# Designing a minibinder for a bacterial methyltransferase domain-containing protein

Target sequence: MEERRILDWEALYREQDVEEMPWFTPELDHDFADALKSLKIRSGYVLDLGTGSGTQAIALAELGFDVVASDISESAVRKAEARSKTKGSNIRFVKDDILATTLKGPFDIIFDRGIFHVFPPEKRNAYVQSIGGLLRKGGFLILKCFSDKEPPGEGPYRISEAEIRRSFVPAFQVLDIRASFFKGVRQPNPHALFCILQK

Starting binder: GKTREEILEETIKKAREKLPEELFEEAKLIAEVNAGEALRFGIPKKEMEKMLEKTVKQAEKLLKKLEKKEKKENQ

Folding the sequences together gives this model.
């Protein structure tokens, strides 16, 4: 005898872990918001790379951008899509490995909040080639990663300004590199580099 | 000490032992996402382990609530 499942488990699961995780950031990252303002960009076709919980993609869609949100994890895509539907956002969620991407550009902007810094040096050229191939000419990569000012320890690679320049120049022009923090991720807030790079 | 991969594998094993298949599959997927995000944002292994254990406990609590609801509906 087969019994029917209780209909609410996926709804309960959808809400459960994301909002209690220390990396959860429901509003658009302040550096991303400031960059859009300073570049005077109010609309466009954008990629939220490594969307995770989907909060950045949702925030961008609410600002009027046409958003593709990608992640290598199918589970992350499914959870972010469920969150987006609760908000009524129109976002295209895609499972994708940026190092072997099947996404189609051209994007006006790619947002990277903590993805570049998971790659070892030998994989960074593949990342740069993928980003370059996805951006329109004159498009932007807006990148936030762990800084070399962050103490040694567990977690992702700490990235120096020199490493940004070596990885991206001359394929990209460096418009801005500055020190920042990943607010709300953990205490103390991790030191970040914030970069605006143009194809 | 244990690697992040070993911590995740232990969590998945516990979830498989404690949860029916459909809830196990969701708990496993959530744990995999959380382990990846913990690495991405520099969360220490001890804290990651606690977060992953909490995922399994929350799934067990959900299971108990659903079983109570089903029992009341069958009365």
């Amino acid at each position: 005898m087969e019994e029917r499942r209780i209909l609410d488990w996926e709804a309960l699961y959808r809400e459960q872990d994301v909002e209690e995780m220390p990396w959860f950031t429901p509003e658009l990252d302040h550096d991303f918001a400031d960059a859009l303002k300073s570049l005077k960009i109010r609309s466009g076709y954008v990629l939220d790379l490594g969307t995770g919980s989907g909060t950045q993609a949702i925030a961008l869609a609410e600002l009027g951008f046409d958003v593709v949100a990608s992640d290598i994890s199918e589970s992350a895509v499914r959870k972010a899509e469920a969150r987006s539907k609760t908000k009524g956002s129109n976002i295209r969620f895609v499972k994708d490995d940026i190092l072997a991407t099947t996404l189609k550009g051209p994007f006006d902007i790619i947002f990277d909040r903590g993805i570049f810094h998971v790659f070892p040096p030998e994989k960074r050229n593949a990342y740069v080639q993928s980003i370059g191939g996805l951006l329109r000419k004159g498009g932007f990569l807006i990148l936030k990663c762990f800084s070399d000012k962050e103490p040694p320890g567990e977690g992702p690679y700490r990235i120096s300004e020199a490493e940004i320049r070596r990885s991206f120049v001359p394929a990209f022009q460096v418009l801005d590199i500055r020190a920042s923090f990943f607010k709300g991720v953990r205490q103390p807030n991790p030191h970040a580099l914030f970069c605006i790079l143009q194809k | 000490g244990k690697t992040r991969e070993e911590i995740l594998e232990e969590t998945i094993k516990k979830a498989r032992e404690k949860l029916p298949e459909e809830l196990f599959e969701e708990a496993k997927l959530i744990a995999e996402v959380n382990a990846g995000e913990a690495l991405r944002f520099g969360i220490p292994k001890k804290e990651m382990e606690k977060m992953l254990e909490k995922t399994v406990k929350q799934a067990e609590k959900l299971l108990k609530k659903l079983e109570k609801k089903e029992k009341k509906e069958n009365q």

Every structure and binding outcome here is a computed prediction, with no experimental measurement behind it.

## Helix 2 and its surroundings

Problem: Do the binder substitutions E37K, R40D and Q58M weaken or strengthen association with the target?

Solution: They greatly weaken it, by prediction, and no reliable pose emerges. In the starting binder, E37 rests against target W23, and Q58 hydrogen-bonds to target Q16 and E20. Binder R40 hydrogen-bonds to the backbone of target G50 and R113. A short, acidic aspartate probably cannot replace it, though this design does not isolate the cause.

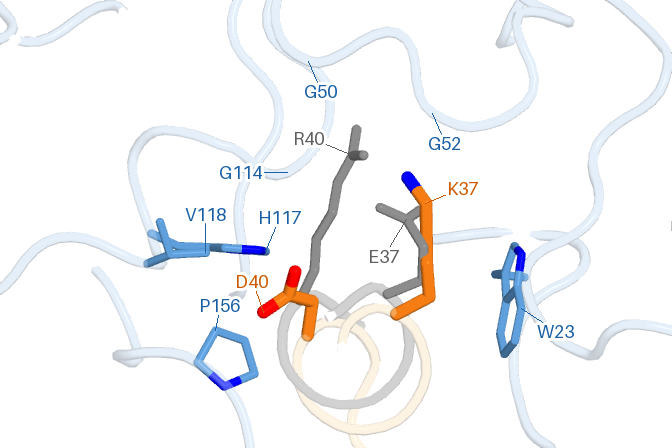
Binder substitutions R40D and E37K near target W23, G50 and H117, with old side chains gray, new ones orange and target residues blue. The close-ups each come from a single predicted structure, whose polar contacts are dashed; the text goes by what most predictions agree on, which may be fewer bonds.

Problem: We need a binder at least as good as the current lead, the starting sequence. Does E22K with L66Y clear that bar?

Solution: Yes, it roughly matches the predicted binding, though the lead stays. Binder position 22 only grazes the target with either charge. On helix 3, position 66 trades packing on target W9 for packing on D8, apparently an even exchange.

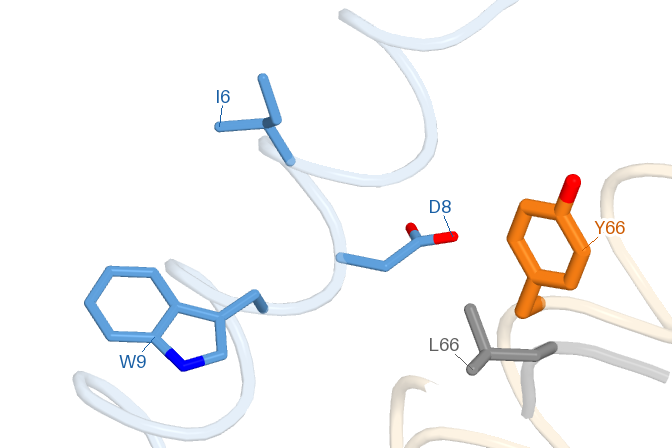
Binder substitution L66Y beside target I6, D8 and W9.

Problem: Is E37R with L39V likely to harm binding?

Solution: Yes, it is predicted to be harmful, and the lead stays. Binder E37 sits near the like-charged target D71. Arginine turns that into a salt bridge and keeps the W23 contact, while position 39 still just brushes target G155 and P156. These contacts do not explain the loss.

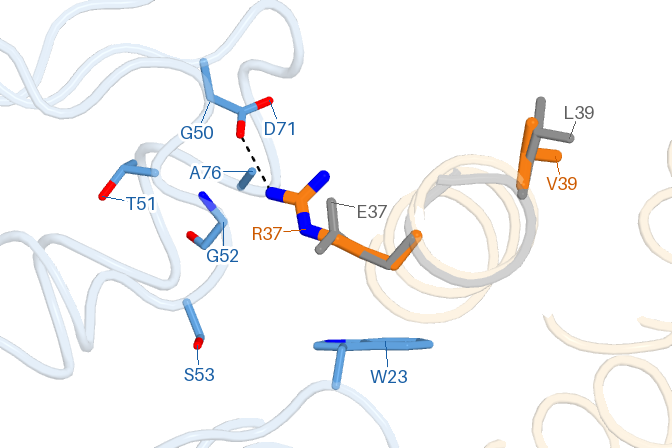
Binder substitutions E37R and L39V with target W23, G52 and D71.

Problem: Should we worry that L23T, E37Y and F41R might wreck binding?

Solution: Yes, predicted binding worsens sharply, with no trustworthy pose. In the lead, binder L23 packs against target W9, and binder F41 nestles among target W23, F182 and V185. Polar or charged replacements plausibly suit these nonpolar surfaces poorly, and the bulk of E37Y may contribute. All three are dropped.

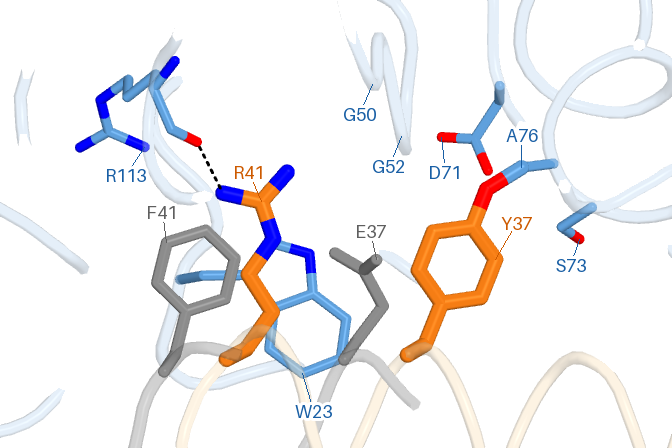
Binder substitutions F41R and E37Y near target W23, D71 and R113.

Problem: Would L39V with R40K make the binder better or worse?

Solution: Neither, in the prediction, so the lead stays. Binder K40 preserves the hydrogen bonds to the target backbone at G50 and R113 and the packing on I115, suggesting that a long, positive hydrogen-bond donor is what matters. L39V seems tolerated, which points to E37R as the likelier source of the earlier loss.

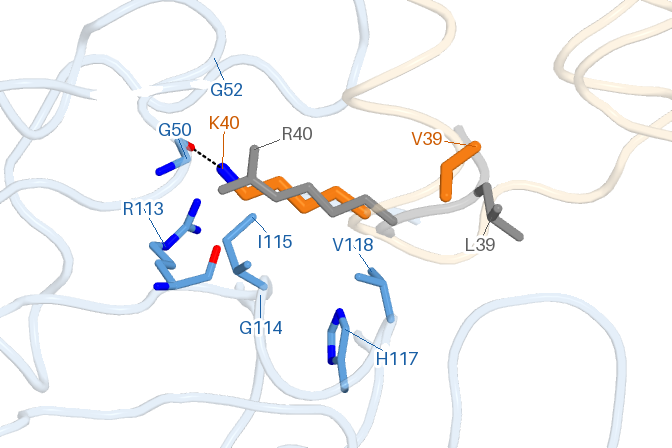
Binder substitutions R40K and L39V with target G50, R113, I115 and H117.

Problem: Would R40Y with K54E be a stronger or a weaker candidate?

Solution: Far weaker, it seems, and the model cannot place it with confidence. Binder K54 only skims target E20, so R40Y is the likelier cause. A rigid, neutral ring probably cannot reach the backbone oxygens as arginine and lysine do. Neither substitution is kept.

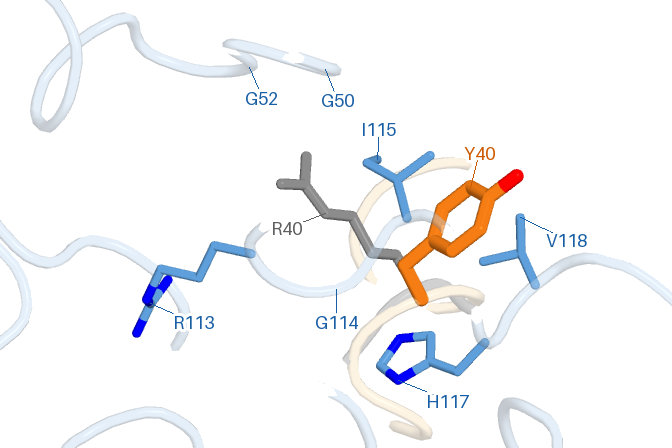
Binder substitution R40Y, laid onto the earlier design's pose, with target G50, R113 and H117.

Problem: Does A38L with E70K weaken or strengthen the association?

Solution: It is predicted to weaken it, so the lead stands. Binder L38 reaches target P22 as well as W23, but binder I43 loses its packing on target W23 and R186. The larger side chain may crowd its neighbor away. Binder position 70 also gives up a faint contact with target R4.

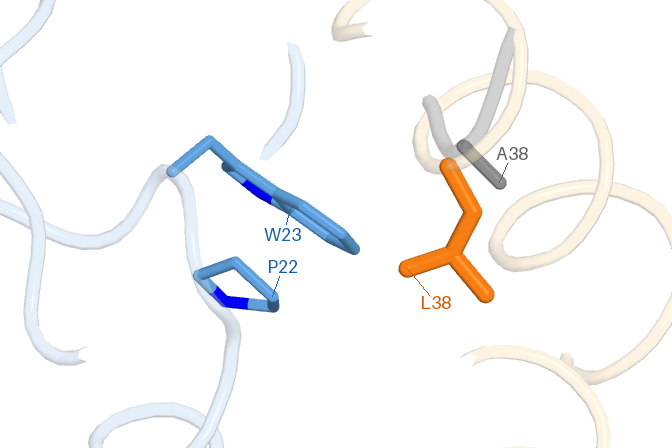
Binder substitution A38L beside target P22 and W23.

## The target's N-terminal helix and the W23 patch

Problem: Does E26F with I30D at least equal the current lead?

Solution: Yes, it surpasses it in predicted binding and becomes the current lead. Binder E26 hardly meets target Y13, whereas F26 packs against target W9, L12, Y13 and Q16. Binder position 30 exchanges packing on target Y13 for a salt bridge with K79. Both the added aromatic surface and the charge pairing may help.

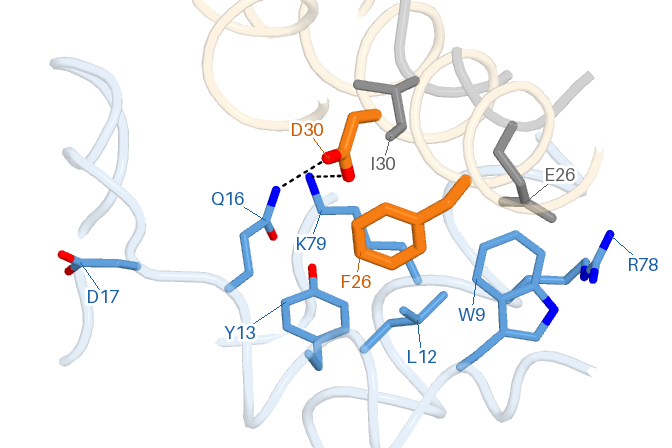
Binder substitutions E26F and I30D with target W9, L12, Y13, Q16 and K79.

Problem: Are E21K, F41L and K65A together likely to be harmful?

Solution: Yes, predicted binding falls, and they are dropped. Binder L41 still meets target W23, F182 and V185 but no longer R113, and may fill the pocket less fully than phenylalanine. K65A removes a salt bridge and a backbone hydrogen bond with target E15. Binder position 21 has no lasting contact either way, so the other two are the likelier causes.

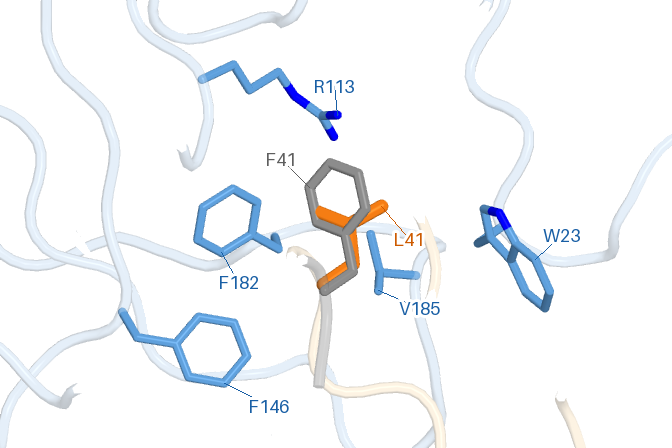
Binder substitution F41L among target W23, R113, F182 and V185.

Problem: Is there reason to fear that N34L with L62F will spoil binding?

Solution: Yes, binding is predicted to worsen, and the lead is unchanged. Binder position 34 packs on target M21 and W23 before and after. Binder position 62 keeps target L12 and Q16, loses E15, and gains W9 and Y13. The contacts offer no clear explanation.

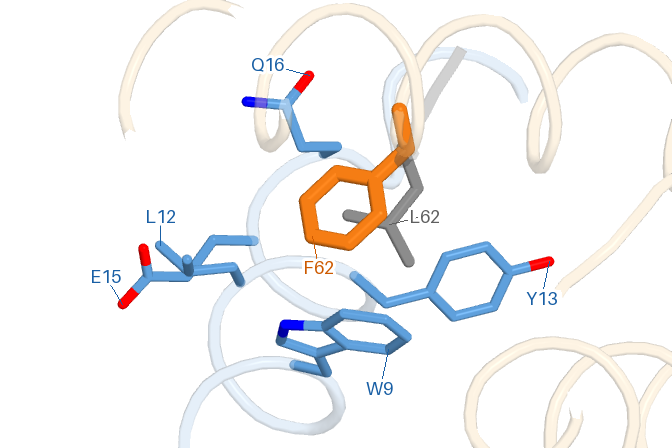
Binder substitution L62F beside target W9, L12, Y13 and Q16.

Problem: Would V33A, G36M and L62F make the binder worse or better?

Solution: Better, by prediction, and all three enter the current lead. Binder A33 gives up valine's packing on target S75, A76 and K79, while binder M36 reaches target I72, which glycine could not. Binder F62 now lies against target L7, A11 and L12. Since L62F also appears in a weaker design, the gain may come from positions 33 and 36, or from the combination.

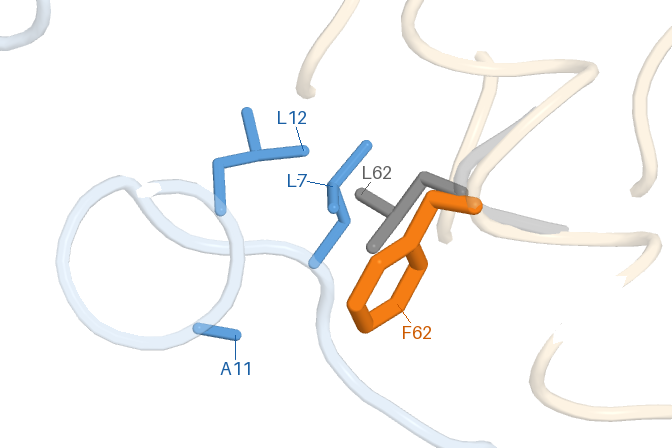
Binder substitution L62F with target L7, A11 and L12, the old binder laid onto the new pose.

Problem: Is E37H with K65H a stronger or a weaker candidate?

Solution: Weaker, it seems, so the lead stays. Binder H37 keeps target W23 and removes the like-charge pairing with D71, yet any benefit is hidden. Binder H65 loses lysine's salt bridges to target E15 and D17, plausibly because histidine is shorter and mostly uncharged.

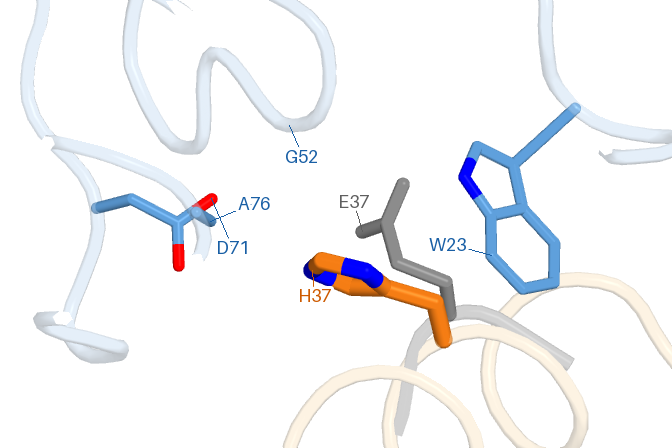
Binder substitution E37H near target W23, G52 and D71.

Problem: Does E22K with M51L weaken or strengthen the association?

Solution: It strengthens the predicted association, and both join the current lead. Binder L51, on helix 3, adds target W23 to methionine's contacts with M21 and P22, so branched leucine may fit this nonpolar patch more snugly. Binder K22 now packs on target I6, and binder L23 and F26 settle against target Y13. E22K appears earlier in a neutral design, which hints at M51L without isolating it.

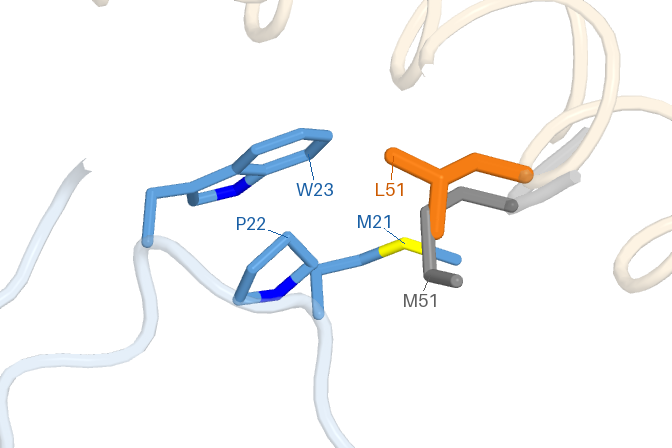
Binder substitution M51L against target M21, P22 and W23.

Problem: Does a design with F26Y, A33I and F41L hold level with the current lead?

Solution: No, its predicted binding falls far short, and it is dropped. Binder Y26 gains a hydrogen bond to target E10, but binder L41 loses target F182. Binder I33 packs on target S75 and A76, while binder D30 loses its hydrogen bond to S75 and binder M36 leaves target I72. Bulk at position 33 may displace these neighbors, compounding a looser fit at 41.

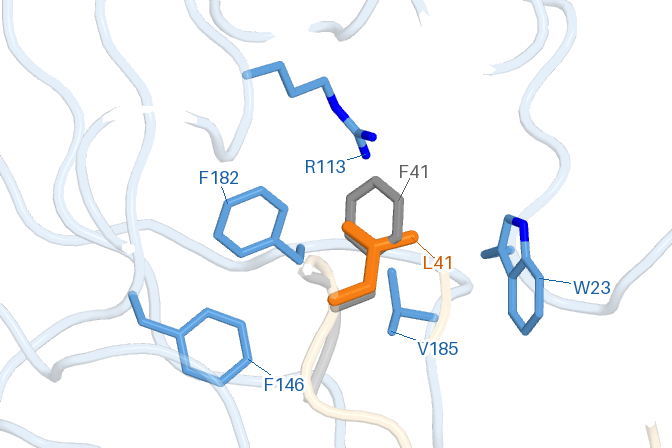
Binder substitution F41L with target W23, F182 and V185.

Problem: Are R4Y, T11I and A59W likely to harm binding?

Solution: Yes, harm is predicted, and the lead stays. On helix 1, R4Y reduces a salt bridge with target E154 to simple packing, and binder position 11 stays clear of the target. Binder W59 gains target L12 and Q16, but binder L23 and D30 lose contacts with target Y13. Either the missing charge or crowding by tryptophan could be responsible.

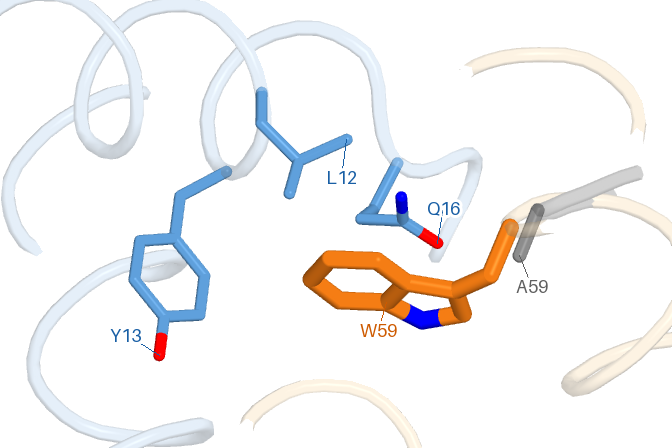
Binder substitution A59W beside target L12, Y13 and Q16.

## The whole interface

The best design carries E22K, E26F, I30D, V33A, G36M, M51L and L62F. Its modelled interface is confident, and its predicted binding is far better than the starting binder's.

Final binder: GKTREEILEETIKKAREKLPEKLFEFAKLDAEANAMEALRFGIPKKEMEKLLEKTVKQAEKFLKKLEKKEKKENQ

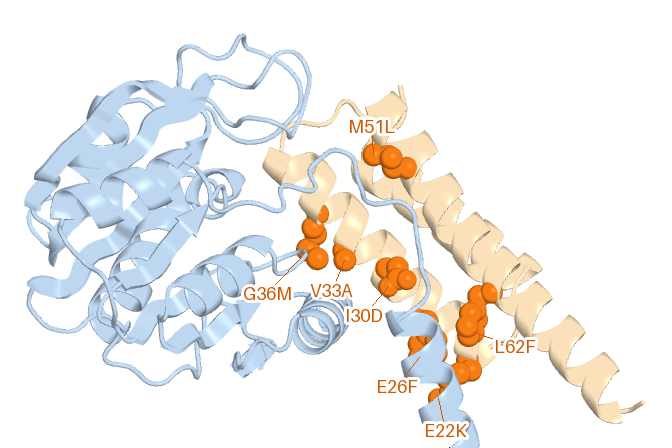
The final complex, with the target pale blue, the binder pale orange and side chains that differ from the start as orange spheres.

The predictions favor a long, basic side chain at binder position 40, arginine or lysine, to meet the target backbone at G50 and R113. Around target W23, they favor phenylalanine at binder position 41, leucine at 51 and a small residue at 38, with N34 and I43 retained.

Along the target's N-terminal helix, the favored binder has F26 against Y13 and an acidic D30 between target R14 and K79. It pairs a small A33 with M36, which reaches target I72, and keeps R4 opposite target E154. Most of these preferences are inferred from substitutions made together.

The predictions argue against acidic or aromatic residues at binder position 40, leucine or arginine at 41, and added bulk at 33, 38 or 59. Every design replacing binder E37 or K65 also fares worse, even when it relieves E37's apparent charge conflict with target D71, so a new contact alone is no assurance of better predicted binding.